# Editing a minibinder against an actinomycete DUF3168 protein

The target was a protein from Actinomycetes containing DUF3168, a domain of unknown function. The site lay mainly on its β-strands and extended onto nearby loops, presenting a mixture of aromatic, aliphatic and charged side chains.

The target sequence, which may be one domain of the protein: MTTSAVPTVPALEFERLPVEPDEGLPQAFSCPVGATVYDFGLYAELAAPDSDPPETLYDLAAPAPAPTAVAPPGYLVLRVVRQGADGPRTVFLRKLVVEPELVHTAGQLAIRLLTAKVARGNLNGPGHYGTEIVIGVAQRWA

The starting design, a 94-residue minibinder: GENDYLELYVFIDVDKDDSGEFEVELSVNDPDDPDPESDENVKLKNASVDEIVDRILELGVPAENVEFVKFKKTAEIYEFAREIKEEFERRVAQ

Predicted starting complex, target first:
Amino acid sequence: MTTSAVPTVPALEFERLPVEPDEGLPQAFSCPVGATVYDFGLYAELAAPDSDPPETLYDLAAPAPAPTAVAPPGYLVLRVVRQGADGPRTVFLRKLVVEPELVHTAGQLAIRLLTAKVARGNLNGPGHYGTEIVIGVAQRWA
Amino acid sequence: GENDYLELYVFIDVDKDDSGEFEVELSVNDPDDPDPESDENVKLKNASVDEIVDRILELGVPAENVEFVKFKKTAEIYEFAREIKEEFERRVAQ
Repeated sequence: MTTSAVPTVPALEFERLPVEPDEGLPQAFSCPVGATVYDFGLYAELAAPDSDPPETLYDLAAPAPAPTAVAPPGYLVLRVVRQGADGPRTVFLRKLVVEPELVHTAGQLAIRLLTAKVARGNLNGPGHYGTEIVIGVAQRWA
Repeated sequence: GENDYLELYVFIDVDKDDSGEFEVELSVNDPDDPDPESDENVKLKNASVDEIVDRILELGVPAENVEFVKFKKTAEIYEFAREIKEEFERRVAQ
């Protein structure tokens, strides 16, 4: 069954951005999306007590605790720059929160944050501490 | 809704241009506008700390909605950004 009387929107094909968790935050990388190469910058803003061990994992999807409990841990900030004939152009600079159903759009890009677990140690640089960050990107049109 | 959401947010992004002069970009986000390419970006080239802070304050954004970006930068860019941030915080606190 392939046809419908109403228009359908094609499903987006999300690919993972090449975040290297063990490199720590902030980090930057380049990645093609379709025919265009984009430059990405990524950092975390979160309250991470100095007394927490480097293996402590802050899950940025965790809901805010009760009013008498620990405050929410934080968010990621993503910058996307497109290189063009007129030089670099920032096409996205926003906070990202973990929400699988929330898709940000930036021109032909669709962006979503699926997972953000940031280890305390990776706020201070590289190391294998268990950070897991999954950002999906899709081309909205060819 | 029942809770007021802050309407505008601004990122302060300090860098250097190709000639080595400091350049500061103020990226003004409206969280109710889903199109980031419509975000207002103000570039201040070769501006003093005082001029930059004046411009930030002129945006009228609540101080808690002003964020100095933490992307990878050189040490001298971080130092200039810190000067701007400290002056901004000083003026907000008075």

All the structures and outcomes that follow were computational predictions, not experimental measurements. At each step, a script edited the binder, and the result was compared with the best design so far, called the reference.

## 1. F11W+F71Q

We began with two binder phenylalanines. F11, on the first strand, packed against the target's V77, L93 and R94. F71, in a loop, lay on the target's G41, L42, Y43, V77, L78, R79 and L93.

The pair ranked far worse, and the starting design remained the reference. The calculation could no longer place the binder with confidence. A bulkier ring at 11 or a polar amide at 71 might have spoiled the fit, but this step could not separate them.

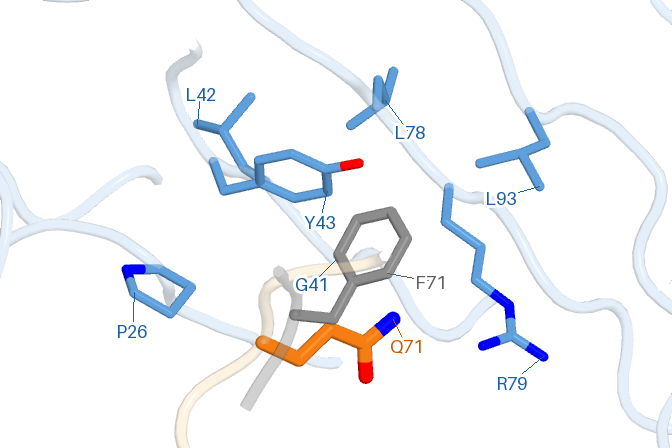
The F71Q edit near target Y43, R79 and L93, with the old side chain gray, the new one orange and target residues blue. Dashes in these pictures mark polar contacts in a single prediction; only those that persist from model to model count as bonds in the text.

## 2. N41F

On the binder's third strand, N41 had no consistent contact with the target.

Phenylalanine here was predicted to be advantageous, and this design became the reference. The ring packed against the target's T90 and V91, probably burying surface that the small, polar asparagine had left unused.

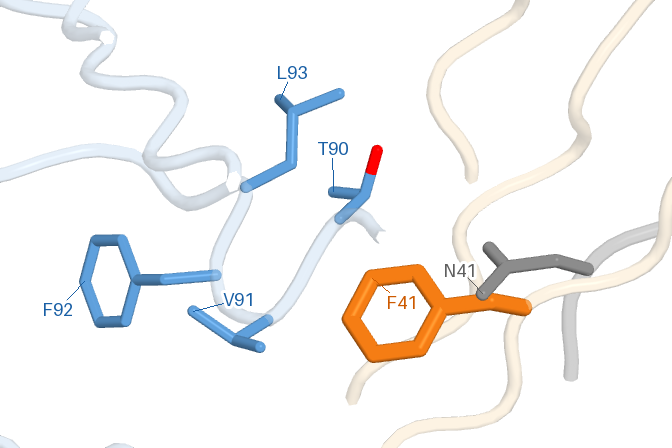
The N41F edit with target T90, V91, F92 and L93.

## 3. P34D+F71I

The binder's loop residue P34 only grazed the target's L102 and H104. F71, in the new reference, rested on target G41, L42, Y43, R79 and L93.

The calculation disfavored the combination. D34 merely brushed target V103, while I71 kept most of the ring's partners but lost L93. Poorer filling of that patch was a plausible cause, although a charge in this partly hydrophobic neighborhood at 34 could also have mattered.

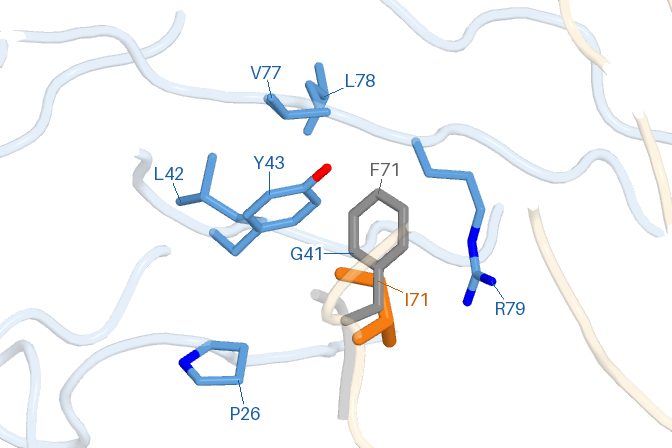
The F71I edit with target residues including G41, L42, Y43 and R79.

## 4. E67W+F71N

E67, on the binder's fourth strand, hydrogen-bonded to the target's Y43 and Y75 and packed on Y75, though it sat near the like charge of target E45. F71 occupied its patch beside Y43.

This pair was predicted to be severely damaging, and no reliable pose emerged. Tryptophan removed a hydrogen-bonding carboxylate, and asparagine replaced a large hydrophobic ring. Either loss could have been responsible.

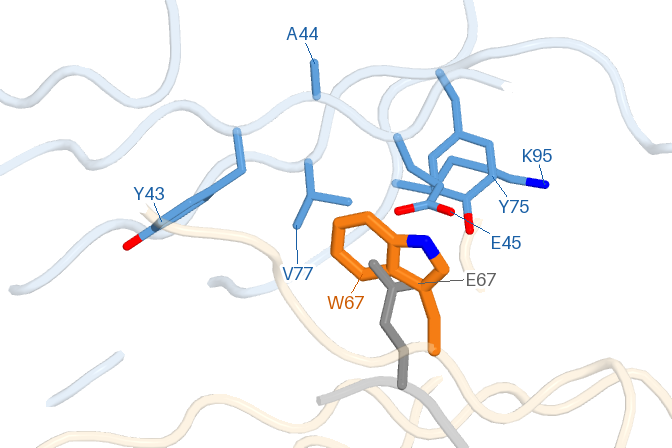
The E67W edit with target residues including Y43, E45 and Y75.

## 5. P34L

Next came a single edit to binder P34, the proline in glancing contact with target L102 and H104.

Leucine was predicted to be tolerated, ranking about level with the reference, which stayed in place. L34 packed on target L102, and binder Y9 gained a hydrogen bond to target K95. These additions apparently amounted to little, or were offset by the loss of proline's rigidity.

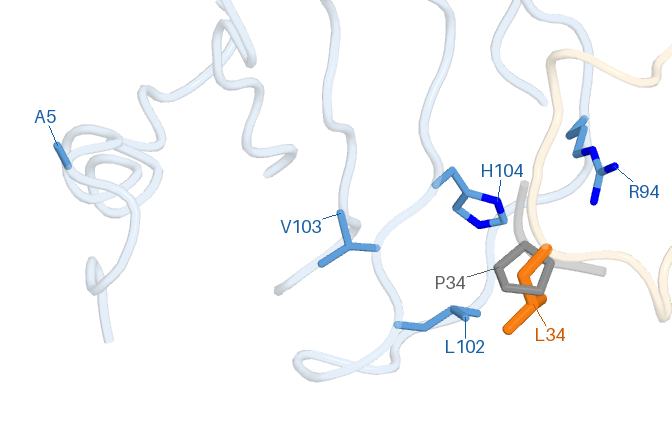
The P34L edit with target residues including L102, V103 and H104.

## 6. N29S

N29, on the binder's second strand, packed against the target's R94.

The design with serine ranked far worse. S29 still touched R94, but the binder's first strand changed partners: F11 left target V77, L93 and R94 for R79, while Y9 moved onto L93 and R94. The shorter side chain may have let the binder settle differently, displacing F11 from its hydrophobic seat.

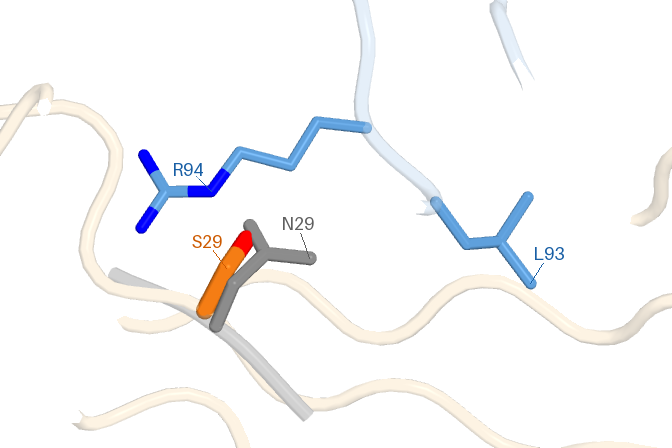
The N29S edit with target L93 and R94.

## 7. Y9K+F41Y

Binder Y9, on the first strand, leaned on the target's K95, and binder F41 covered target T90 and V91.

Together the edits ranked worse. K9 found no steady partner, perhaps repelled by K95. Y41 kept T90 and hydrogen-bonded to the target backbone at F92 and L93, but lost V91. Elsewhere, binder D15 gained a salt bridge to target R79, while binder E67 and K70 lost contacts with target Y43, and K70 its salt bridge to E45. The new polar contacts seemingly failed to repay the losses, though neither edit could be blamed individually.

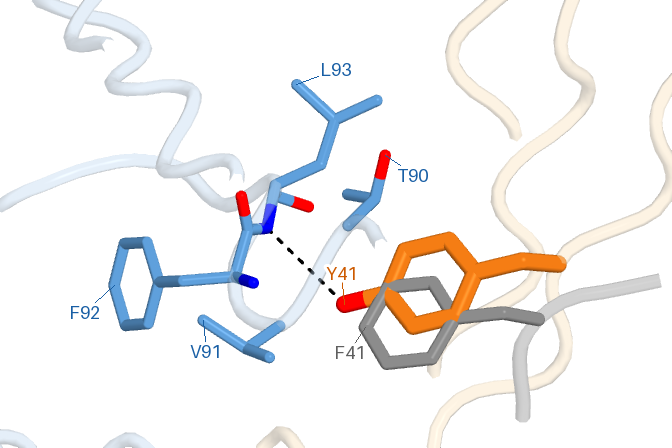
The F41Y edit with target T90, V91, F92 and L93.

## 8. F71I

Here isoleucine was tried alone at binder F71, whose ring contacted target G41, L42, Y43, R79 and L93.

The edit was disfavored by the calculation. I71 held on to G41, Y43 and R79 but reached neither L42 nor L93. Hydrophobicity alone was apparently insufficient, and a side chain branched close to the backbone may have been the wrong shape. This edit could therefore have accounted for the decline in step 3.

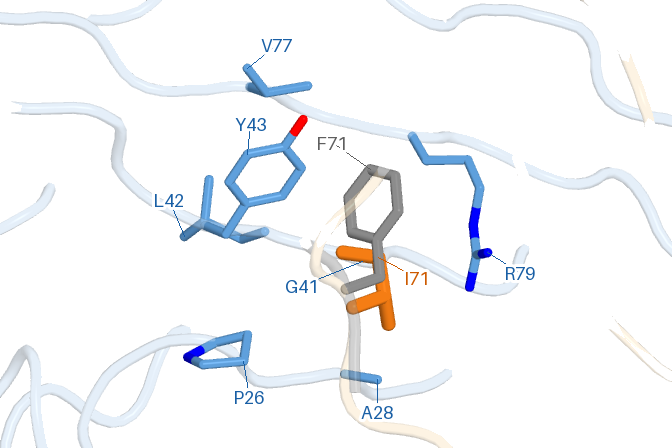
The F71I edit with target residues including G41, L42, Y43 and R79.

## 9. F71Q

Glutamine then took the place of the same binder ring, on the patch between target Y43, R79 and L93.

The design ranked far worse. Q71 gave up the packing and only skimmed target P26 and R79. Binder K73 moved away from the like charge of R79, without rescuing the result. The patch probably needed a nonpolar occupant, which also fitted the outcomes of steps 1 and 4, where position 71 carried an amide.

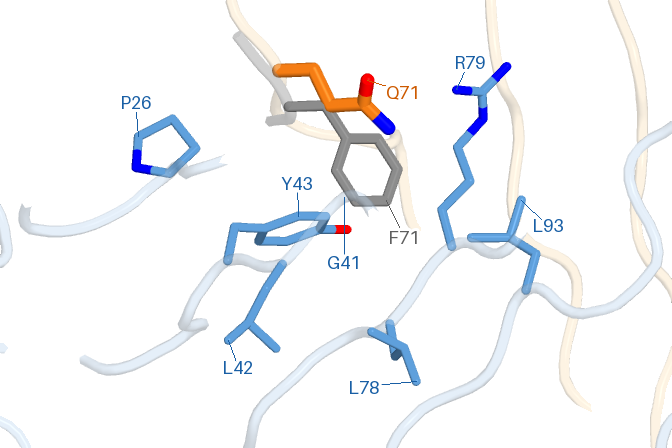
The F71Q edit with target residues including P26, Y43, R79 and L93.

## 10. K70Y

The neighboring binder loop residue, K70, packed on the target's Y43 and formed a salt bridge with its E45.

Tyrosine was strongly disfavored. It made only faint contact with target P26 and Y43, and the salt bridge disappeared. Binder F11 again lost target V77, L93 and R94, even as Y9 took up V77 and L93 and binder E7 paired with target K95. Lysine likely helped position the binder by combining a chain that lay along a ring with a charged tip.

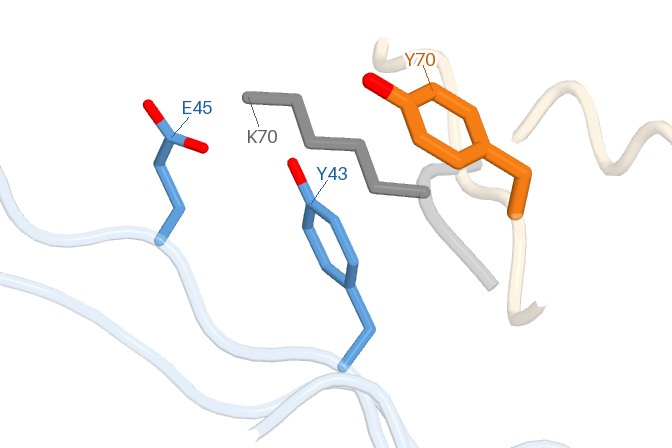
The K70Y edit with target Y43 and E45.

## 11. D13Q+D39E

Two binder aspartates formed salt bridges with target arginines: D13, on the first strand, with R79, and D39, in a loop, with R94.

The calculation predicted these edits to be very damaging. Q13 packed on R79 and hydrogen-bonded to it and to target T90, while E39 only packed against R94. Both salt bridges were gone, which was the likely cost, although their shares were unresolved. Notably, keeping the charge at 39 did not keep the ion pair.

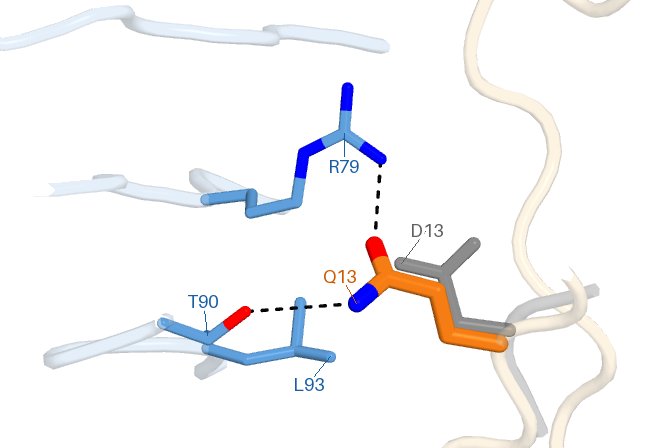
The D13Q edit with target R79, T90 and L93.

## 12. V69M

In the reference, the binder's loop residue V69 made only light contact with target Y43 and L93.

Methionine ranked far worse. It did pack on both residues, but binder F11 lost target V77 and R94 while gaining K95, and binder F41 lost target V91. The longer side chain may have acted as a wedge, improving its own contacts at the expense of those rings.

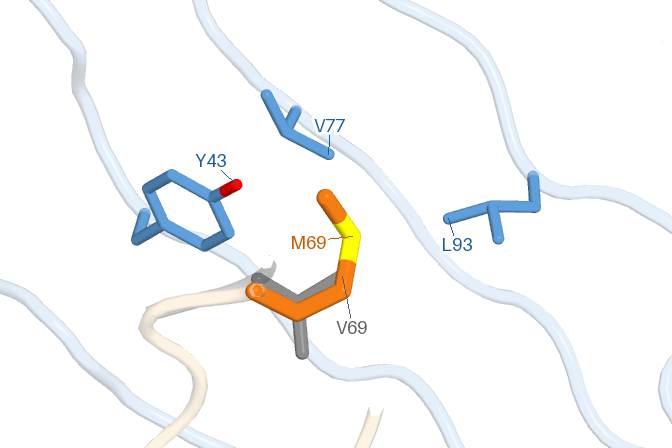
The V69M edit with target Y43, V77 and L93.

## 13. E25D

E25, on the binder's second strand, hydrogen-bonded to the target's T90.

Shortening it to aspartate was heavily disfavored. D25 scarcely reached T90, and a new hydrogen bond from binder S27 to the backbone of target L93 did not compensate. Reach seemed to matter, though the contacts did not fully explain so large a decline.

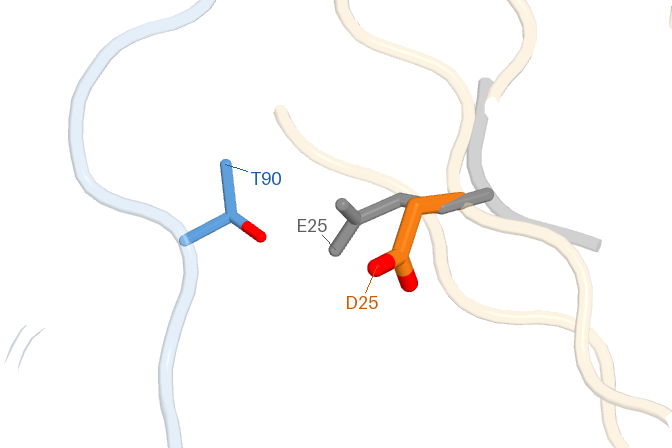
The E25D edit with target T90.

## 14. N29Q

We returned to binder N29, packed against target R94, this time with a longer amide.

Glutamine left the ranking essentially unchanged, and the reference was retained. Q29 traded that packing for a hydrogen bond to the backbone of target L93, and binder F71 picked up target L78. Taken with step 6, this suggested that either amide could support the interface where the small serine could not.

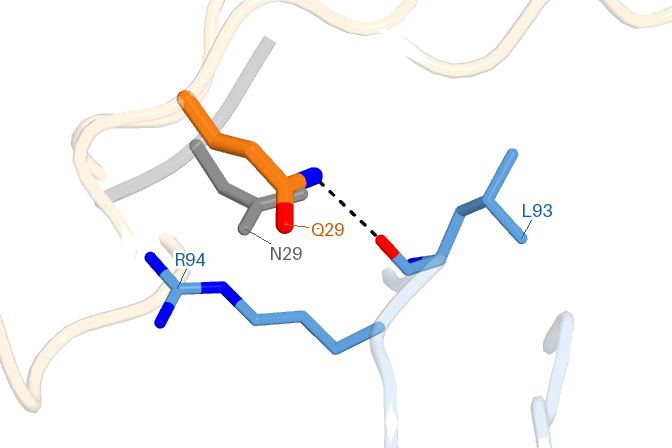
The N29Q edit with target L93 and R94.

## 15. P34L+P36A

This step replaced two prolines in one binder loop. P34 sat at the fringe of target L102 and H104, and P36 packed on target F92 and T105.

The pair was favored by the calculation and became the reference. L34 packed on L102 and H104, A36 packed on F92 and target A106, and both formed backbone-to-backbone hydrogen bonds with T105. Binder E37 also gained packing on target G107.

Proline lacks a backbone NH and restricts the chain, so removing both plausibly let the loop pair with the target's strand. Since P34L alone had been neutral, the gain seemed to require P36A, either by itself or in cooperation with leucine.

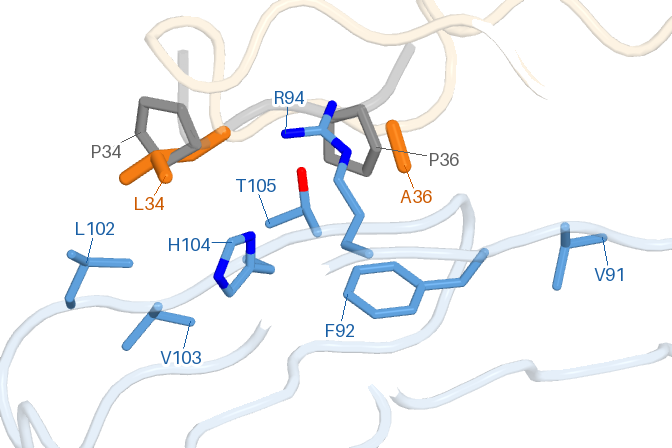
The P34L and P36A edits with target residues including F92, L102, H104 and T105.

## 16. E37D+F71L

Binder loop residue E37 packed on target G107 and hydrogen-bonded to its backbone. F71 now touched target G41, L42, Y43, V77, L78, R79 and L93.

The edits were predicted to be tolerated, with no clear change in rank, so they were not carried forward. D37 kept the hydrogen bond but lost the packing. L71 retained G41, L42, Y43 and R79, while binder V69 gained packing on L93. Leucine, branching farther from the backbone, may have imitated the ring better than isoleucine, although the reference and the accompanying edit differed.

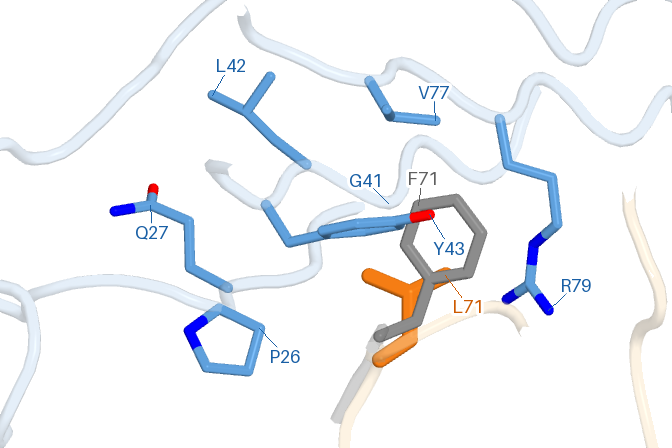
The F71L edit with target residues including G41, L42, Y43 and R79.

## 17. S27F+A36R

S27, on the binder's second strand, packed on target L93. Binder A36 nestled against target F92 and A106, its backbone bonded to T105.

This design ranked worse and was set aside. F27 packed on target T90 and L93, but binder F41 lost T90 and V91. R36 barely met target R94 and T105, and its backbone bond was gone. The new ring may have crowded F41, or arginine may have been too bulky and too near the positive R94; the two effects could not be separated.

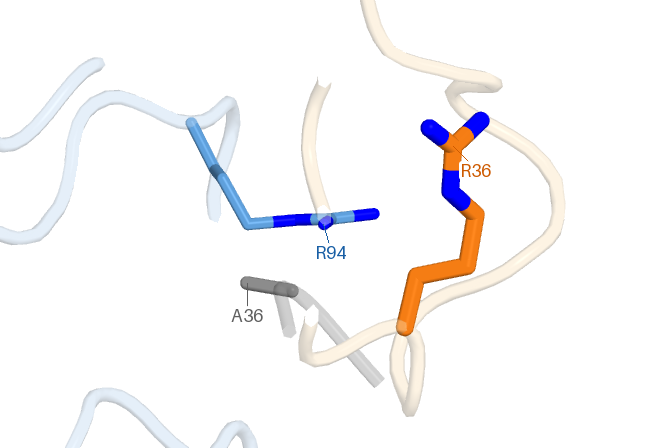
The A36R edit near target R94, with the old binder laid onto the new pose.

## What the target wanted from a binder

The best design came from step 15 and carried P34L+P36A+N41F. It ranked far better than the start, with a confidently predicted interface.

Its sequence: GENDYLELYVFIDVDKDDSGEFEVELSVNDPDDLDAESDEFVKLKNASVDEIVDRILELGVPAENVEFVKFKKTAEIYEFAREIKEEFERRVAQ

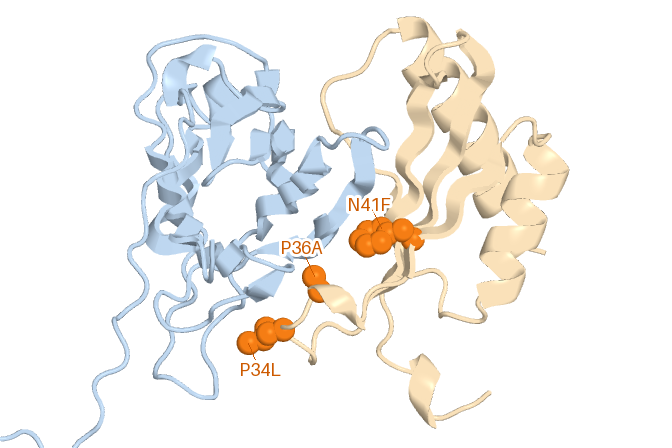
The final complex, with the target pale blue, the binder pale orange and the side chains that differ from the start as orange spheres.

The predictions favored hydrophobic cover for the target's strands. Binder position 71, over target G41, L42, Y43 and R79, suited phenylalanine or possibly leucine. Phenylalanine at binder 41 added packing on target T90 and V91. Binder F11 sat on target V77, L93 and R94, and its displacement accompanied several large declines.

Around those rings, the favored designs kept polar residues of the right length: binder K70 for target Y43 and E45, E25 for target T90, and an amide at 29. They also kept binder D13 and D39 for target R79 and R94, and E67 for target Y43 and Y75, though these were edited only in pairs. In the loop, leucine at binder 34 with alanine at 36 was favored, alongside backbone pairing with target T105.

The calculations argued against polar side chains or isoleucine at binder 71, shortening 25 or 29, methionine at 69, and giving up the salt bridges. Above all, they favored new contacts that left the existing packing in place.